Side-chain swaps in a nanobody against a bacterial chitooligosaccharide deacetylase

The target, chitooligosaccharide deacetylase: MLSFDFDAETLWLSRDPDNARRPGTLSQGSYGSKVGVPMILEVLSDAGVMATFFVPGWTAEKHSGRLEMIVAKGHEVGHHGYLHEWVNPDQPEQEEEILVKGLEALKKTVGIVPTGYRSPAWETSPNMIGLLKRYSFFYDSSFMDTVNPYRHHLEDGSDGPIELPVHWSLDDAPFALFSVRAPRTIVTNDHILKVWQDEFREIYRWGGLFNLTMHPQVIGRPSRIALLREFIQWIQTFPGVWFAQGHQIAEAWDKSEN

The starting nanobody, numbered sequentially like the target: QVQLQESGGGLVQAGGSLRLSCAASGSLGSNNIMGWYRQAPGKEREFVATIQSRGRTDYADSVKGRFTISRDNAKNTVYLQMNSLKPEDTAVYYCAVNLNGYSLREEYFDYWGQGTQVTVSS

Here is the predicted structure of the unmutated complex.
């Protein structure tokens, strides 16, 4: 599964309201819309593969032209909150409001009623799975507790959404998203590629789900888009690999279990 | 692969009611959208209502409060209850299904019925 969290400016707007007045800071996110998304769509098209984009409601409203390009290419669009707000477990009404606002934004801008969810920063709450069931979500992609898909169950024993697990080692941001306020080493492509190739080889041996999380403002940088192209081509040398969207994986897993 | 059969169209007086049905043959899976579109003579086909397999409904503003979509997943059948019908509701009504489960966009509906005529006389 190739997945992209199309955060754009929401990553910075959500952390500090004052960033709305900081065009240099916001330009880090704007790059994802202006350059990252078009470059990613070209790489995916050239490779003949489909992906899933998790889109905050604010991004859908602000960058609807880019989101239209994603949808027109047939990529899945999932829910990624509204302004990339981190879930607050102490404010369940706010959690629901953010979910509804994101749902409304995606429907109004591009006619999408997502069945997949990924929580901003993979922050979750005790209420999230019940909330996702109430709003008819088919799958979630925010938990790190397994490699392979599984079904959530509510406390009453009823079925919840299917889980498509994630992990920080299968994310571009931990390796390549610099922050002045929390500086990190900007690593080479060879470092990132080695980590992802080692994970892929072992998961392929298991017959498991390889769920890669990327950010257009990160993977869309000049050298990083070349990394993505090289990695997809390398995966394509393996027999029996299925490049699938999140809803397709959830459907296939559900059929195999029932 | 999937075949759709509409029924329940006809002629009705303004203010009257009709119930449309659409039965799907074949497997829809557990994540799909069934819905209704309509086309009046000389107009583009327009969205009416959709229902996701888990029960989420969406309506065009022009029919909200008058039309109700429902489905029977065991029968793979979608229903459109049309109340307080107006002459403007006169159209061919098409049943449609998408297997992606998340797009309301017309171009993503994979399967279409032949349509059923609804005529509302004043």
């Amino acid at each position: 599964m190739l997945s992209f969290d199309f955060d754009a400016e929401t990553l910075w707007l959500s952390r500090d309201p004052d960033n709305a007045r900081r065009p240099g800071t916001l330009s880090q996110g704007s790059y994802g819309s202006k350059v990252g998304v078009p470059m990613i769509l070209e790489v995916l098209s050239d490779a003949g593969v489909m992906a899933t984009f998790f889109v905050p409601g604010w991004t859908a409203e602000k960058h609807s032209g880019r989101l239209e390009m994603i949808v027109a290419k047939g990529h899945e669009v999932g829910h990624h909150g509204y302004l990339h707000e981190w879930v607050n477990p102490d404010q369940p009404e706010q959690e629901e409001e953010i979910l509804v606002k994101g749902l409304e934004a995606l429907k109004k801008t591009v006619g999408i009623v997502p069945t997949g969810y990924r929580s901003p920063a993979w922050e979750t709450s005790p209420n999230m799975i019940g909330l996702l069931k109430r709003y008819s979500f088919f799958y979630d992609s925010s938990f790190m507790d397994t490699v392979n898909p599984y079904r959530h169950h509510l406390e009453d024993g009823s079925d919840g959404p299917i889980e498509l697990p994630v992990h920080w080692s299968l994310d571009d941001a931990p390796f390549a998203l610099f922050s002045v306020r929390a500086p990190r080493t900007i690593v080479t492509n060879d470092h990132i590629l080695k980590v992802w190739q080692d994970e892929f080889r072992e998961i392929y041996r298991w017959g498991g789900l390889f769920n890669l999380t990327m950010h257009p403002q990160v993977i869309g940088r000049p050298s990083r888009i070349a990394l993505l192209r090289e990695f997809i081509q390398w995966i394509q040398t393996f027999p029996g690999v299925w490049f699938a969207q999140g809803h397709q994986i959830a459907e296939a897993w559900d059929k195999s279990e029932n | 692969q999937v075949q759709l059969q509409e029924s329940g169209g006809g002629l009705v007086q303004a203010g009257g009611s009709l119930r449309l049905s659409c039965a799907a043959s074949g497997s829809l899976g557990s994540n799909n959208i069934m819905g209704w579109y309509r086309q009046a003579p000389g107009k583009e086909r327009e969205f009416v209502a959709t229902i996701q397999s888990r029960g989420r409904t969406d309506y065009a503003d022009s029919v909200k409060g008058r039309f109700t979509i429902s489905r029977d997943n065991a029968k793979n059948t979608v229903y459109l209850q049309m109340n307080s019908l107006k002459p403007e509701d006169t159209a061919v009504y098409y049943c449609a299904v998408n297997l992606n489960g998340y797009s309301l966009r017309e171009e993503y509906f994979d399967y279409w019925g032949q349509g059923t005529q609804v005529t509302v006389s004043s």

All structures and changes in binding described here come from computation, not from experiment.

1. The first mutant carries N to H at position 31 and R to N at position 105, and it underperforms the starting design badly in silico. Originally, N31 in CDR1 rests on target F138, while R105 in CDR3 forms a salt bridge with target E68 and lies against V71. No reliable pose emerges for the mutant. Short, neutral asparagine cannot replace the salt bridge, but either swap could be responsible.

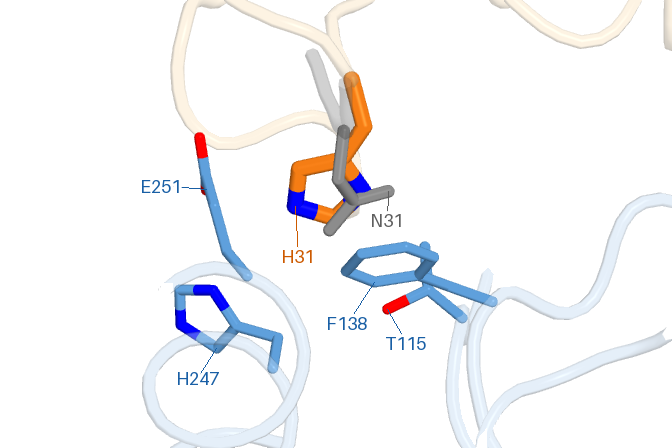
N to H at position 31 near target F138 and E251, with the old side chain gray, the new one orange and target residues blue. Only one of the repeated predictions is pictured each time, with dashes for its possible hydrogen bonds; the description keeps to bonds found in a majority of the models.

2. With N to T at position 100 and G to Q at position 101, the mutant heavily underperforms in silico. In the incumbent, the best design so far, N100 hydrogen-bonds through its backbone to target H247, and G101 grazes target V113 and T115. The mutant cannot be placed with confidence; added branching or bulk may disturb this part of CDR3.

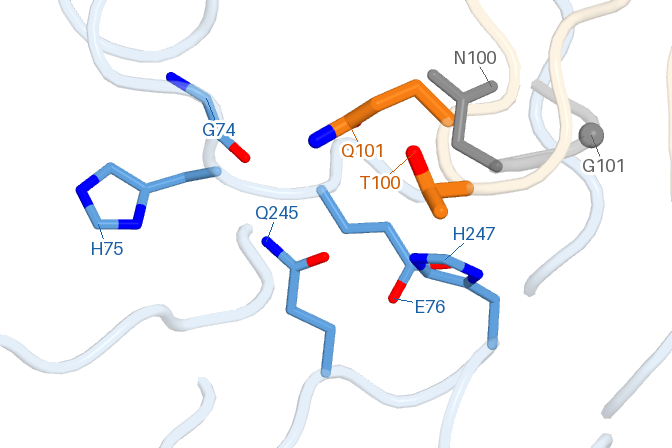
The swaps at positions 100 and 101, overlaid on the earlier pose near target E76, Q245 and H247.

3. Swapping R to I at position 54 and S to R at position 103 yields a mutant that underperforms by a wide margin in silico. The incumbent's R54, in CDR2, hydrogen-bonds to target S136 and leans on F138, while its S103 skims target G111 and I112. The mutant's pose is uncertain, and the two effects cannot be separated.

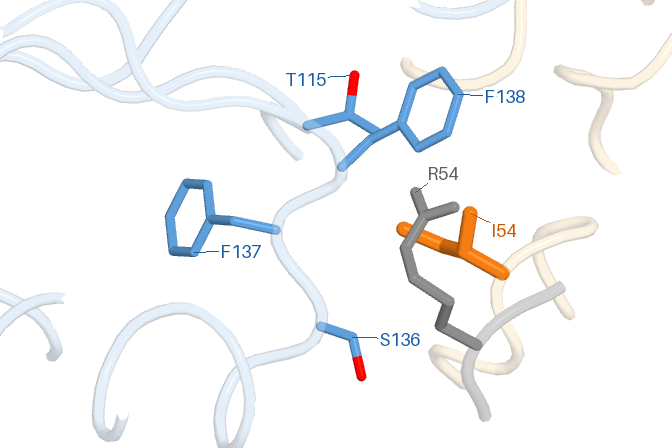
R to I at position 54, beside target S136 and F138.

4. On its own, R to K at position 54 severely underperforms in silico. Lysine keeps the charge but lacks the flat guanidinium group of arginine, and no dependable pose replaces the contacts with target S136 and F138. Positive charge alone evidently does not suffice here.

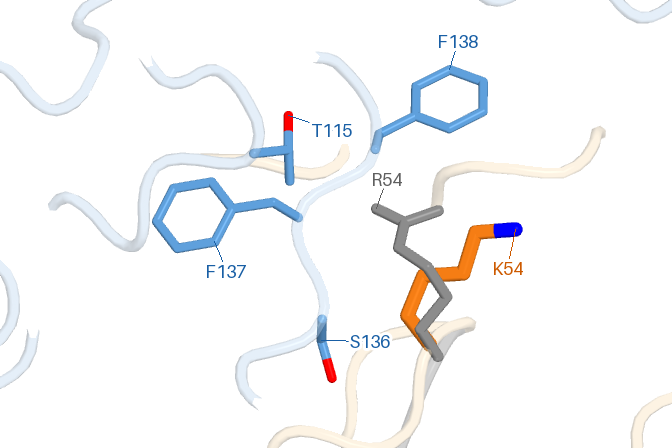
R to K at position 54, beside target S136 and F138.

5. Combining R to G at position 54 with N to S at position 100 roughly matches the incumbent in silico, and the incumbent stays. Both positions keep their backbone hydrogen bonds, to target S136 and H247 respectively. The arginine's side-chain contacts vanish and binder S30 loses a hydrogen bond to target E251, but S30 gains contact with target F138, and binder R56 with target L103 and S136. Arginine thus seems dispensable in this combination, though the contacts do not explain why glycine is tolerated when lysine is not.

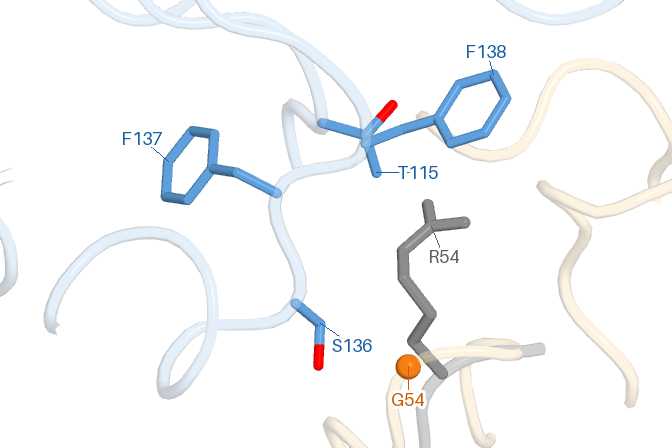
R to G at position 54, beside target S136 and F138.

6. The single swap I to L at position 33 outperforms the incumbent in silico and is carried forward. In CDR1, I33 only brushes target V113, and leucine makes no lasting contact, so the benefit is probably indirect. Binder R56 no longer sits near the like charge of target K107 and gains a backbone hydrogen bond to target S136, while binder L104 settles against target G111.

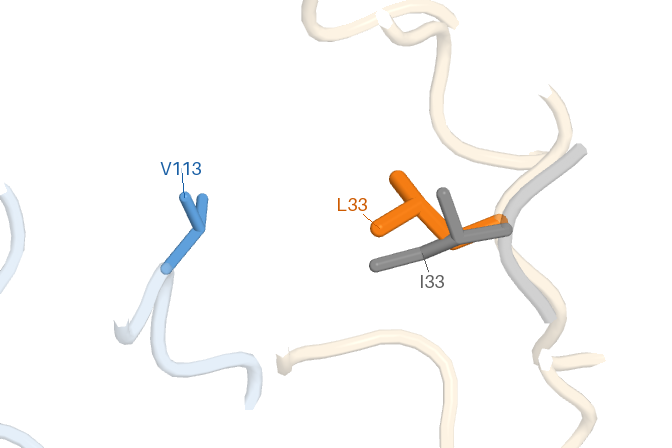
I to L at position 33, near target V113.

7. A mutant with R to L at position 56 and L to S at position 104 strongly underperforms the L33 incumbent in silico. Beforehand, R56 lies against target L103 and V113, and binder L104 covers target K107, G111 and V113. No trustworthy pose results. Serine offers little nonpolar surface and leucine lacks arginine's reach, so both swaps may weaken the packing around V113.

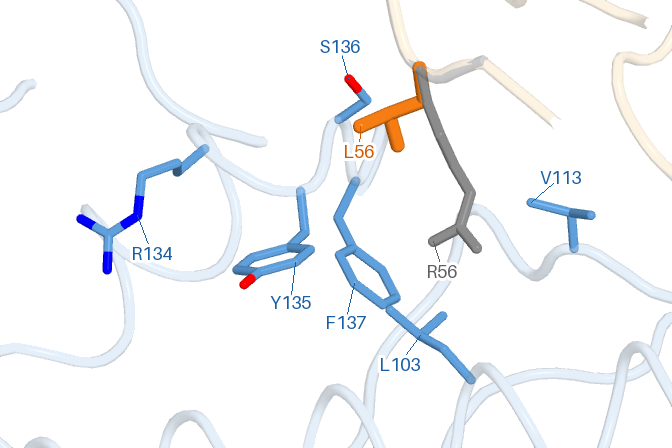
R to L at position 56, overlaid on the earlier pose near target L103, V113 and S136.

8. Next come S to E at position 30 and R to H at position 105, which together underperform sharply in silico. The incumbent's S30 hydrogen-bonds to target E251 and D254, and its R105 pairs with target E68 and bonds to the backbone of V110. The mutant has no convincing pose. Either swap is a plausible cause: glutamate brings negative charge to an acidic helix, and histidine is shorter than arginine and mostly neutral.

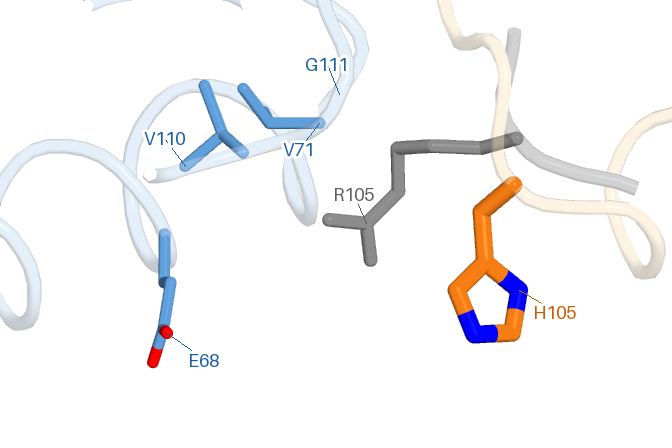
R to H at position 105, near target E68, V71 and V110.

9. Changing only L to E at position 104 makes a mutant that greatly underperforms in silico. The leucine fits against target K107, G111 and V113 and shares a backbone hydrogen bond with G111. Although glutamate might in principle pair with K107, no credible pose appears. The site probably needs nonpolar packing more than a complementary charge.

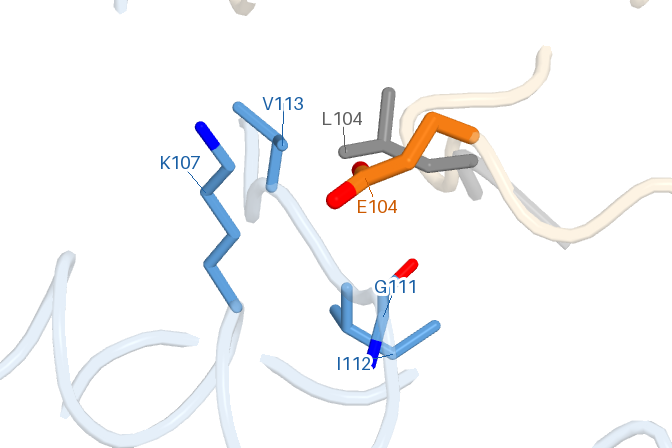
L to E at position 104, overlaid on the earlier pose near target K107, G111 and V113.

10. The mutant bearing G to S at position 29 and Y to S at position 108 outperforms in silico and becomes the incumbent. Position 29 only grazes target E251 before and after. In CDR3, Y108 lies on target V71 and hydrogen-bonds to its backbone, whereas serine keeps neither contact. Binder N31 gains packing against target T115. These changes hardly explain the improvement, and neither swap can be credited alone, but the tyrosine is apparently expendable.

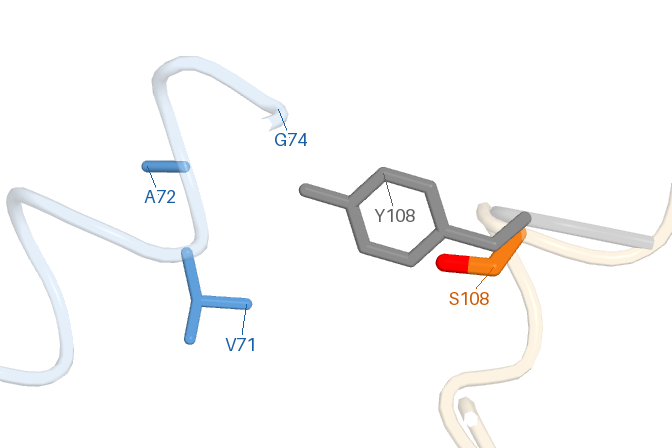
Y to S at position 108, near target V71, A72 and G74.

11. Pairing R to E at position 54 with S to R at position 103 underperforms the new incumbent markedly in silico. The modelled pose becomes unreliable, leaving no clear counterpart to R54's contacts with target S136 and F138. As in the third mutant, arginine at binder position 103 may crowd target G111 and I112, but the accompanying swap could equally be at fault.

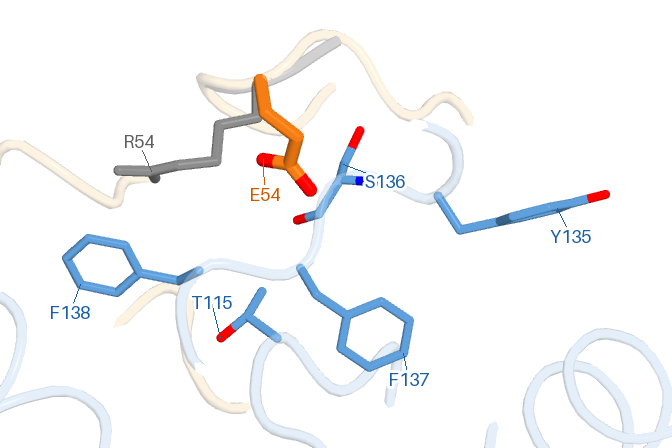
R to E at position 54, overlaid on the earlier pose near target S136 and F138.

12. With Y to M at position 102 and S to Y at position 103, the design underperforms drastically in silico. Binder Y102 nestles among target E76, I112, P114 and H247, its backbone bonded to that of V113. The mutant finds no assured placement. Flexible methionine may fill this site less well than a ring, and position 103 may again have too little room.

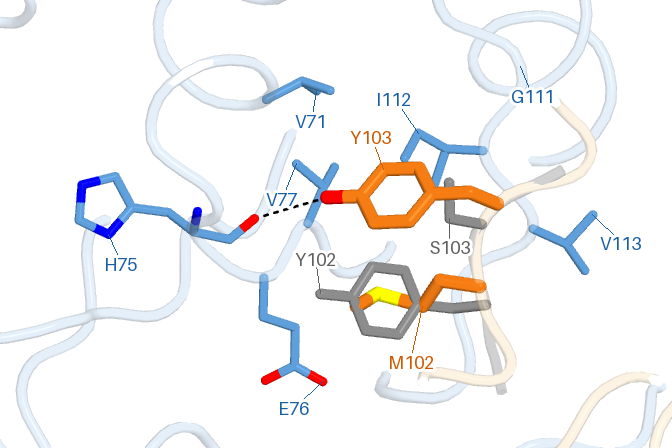
Y to M at position 102 and S to Y at position 103, near target E76, I112 and V113.

13. N to Q at position 31, together with N to L at position 100, underperforms substantially in silico. Binder N31 hydrogen-bonds to target T115 and, through its backbone, to E251, and touches T115 and F138. Glutamine, one methylene longer, keeps only the F138 contact. Position 100 merely skims target H247 with either residue, and binder Y102 loses contact with target P114. The lost hydrogen bonds offer an explanation, though leucine may contribute.

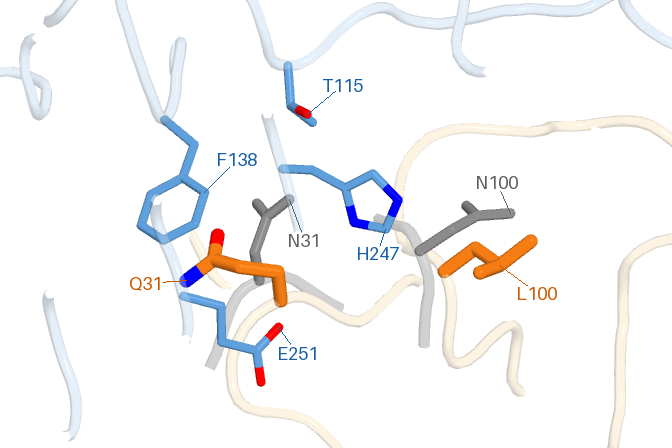
N to Q at position 31 and N to L at position 100, near target T115, F138, H247 and E251.

14. When S to D at position 30 accompanies N to L at position 100, the mutant underperforms by a long way in silico. Aspartate keeps the backbone hydrogen bond to target E251 but replaces serine's side-chain bond with a likely repulsion. Binder N31 loses its own bond to E251. L100 still only brushes target H247, and binder Y102 again parts from target P114, hinting that the leucine shifts CDR3.

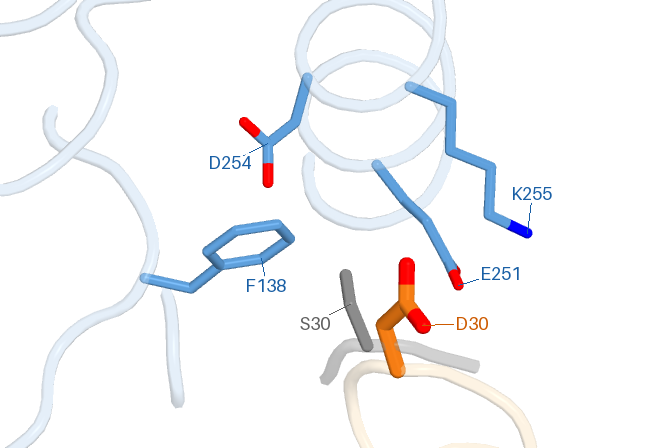
S to D at position 30, near target E251, D254 and K255.

15. The mutant with S to R at position 30 and N to A at position 100 outperforms the incumbent in silico and replaces it. Arginine retains the backbone bond to target E251, extends along E251, D254 and K255, and adds both a salt bridge to D254 and a hydrogen bond to its backbone. A100, like the asparagine, just grazes target H247. Binder R56 leaves target L103 and bonds to the backbones of V113, P114 and Y135. Charge complementarity at position 30 is an attractive explanation, although alanine's share is not isolated.

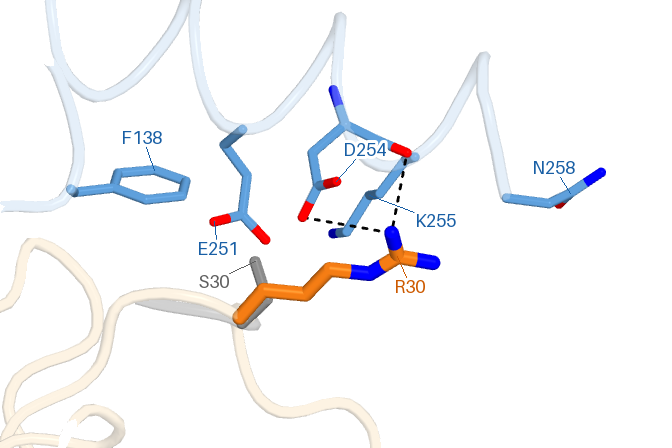
S to R at position 30, near target E251, D254 and K255.

This last mutant is the best overall. It carries S29, R30, L33, A100 and S108, has a confidently modelled interface, and far outperforms the starting design in silico.

Its sequence: QVQLQESGGGLVQAGGSLRLSCAASGSLSRNNLMGWYRQAPGKEREFVATIQSRGRTDYADSVKGRFTISRDNAKNTVYLQMNSLKPEDTAVYYCAVNLAGYSLREESFDYWGQGTQVTVSS

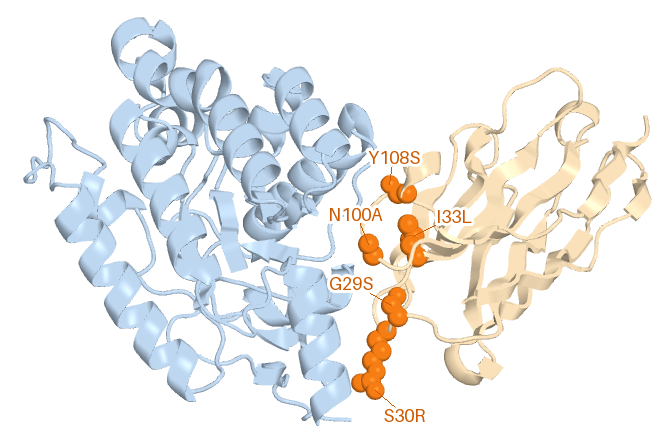
The final complex, with the target pale blue, the binder pale orange and side chains that differ from the start as orange spheres.

The predictions favor a binder that grips the target loop from G111 to T115 with backbone hydrogen bonds and nonpolar packing, supplied here by the binder's aromatic Y102 and aliphatic L104. Around this core they favor complementary charges: binder R30 against target D254, R105 against E68, and D58 against K107. Binder N31 offers a short polar side chain to target T115, R56 reaches target backbone groups, and R54 lies on target S136 and F138, although glycine is tolerated there in one combination. Small residues appear to suit binder positions 100, 101 and 103, and leucine is preferred to isoleucine at 33. The predictions most directly disfavor lysine at 54 and glutamate at 104. On the weaker evidence of paired swaps, they also argue against acidic residues at 30, larger ones at 31, bulk at 100, 101 or 103, and replacing binder R56, Y102 or R105.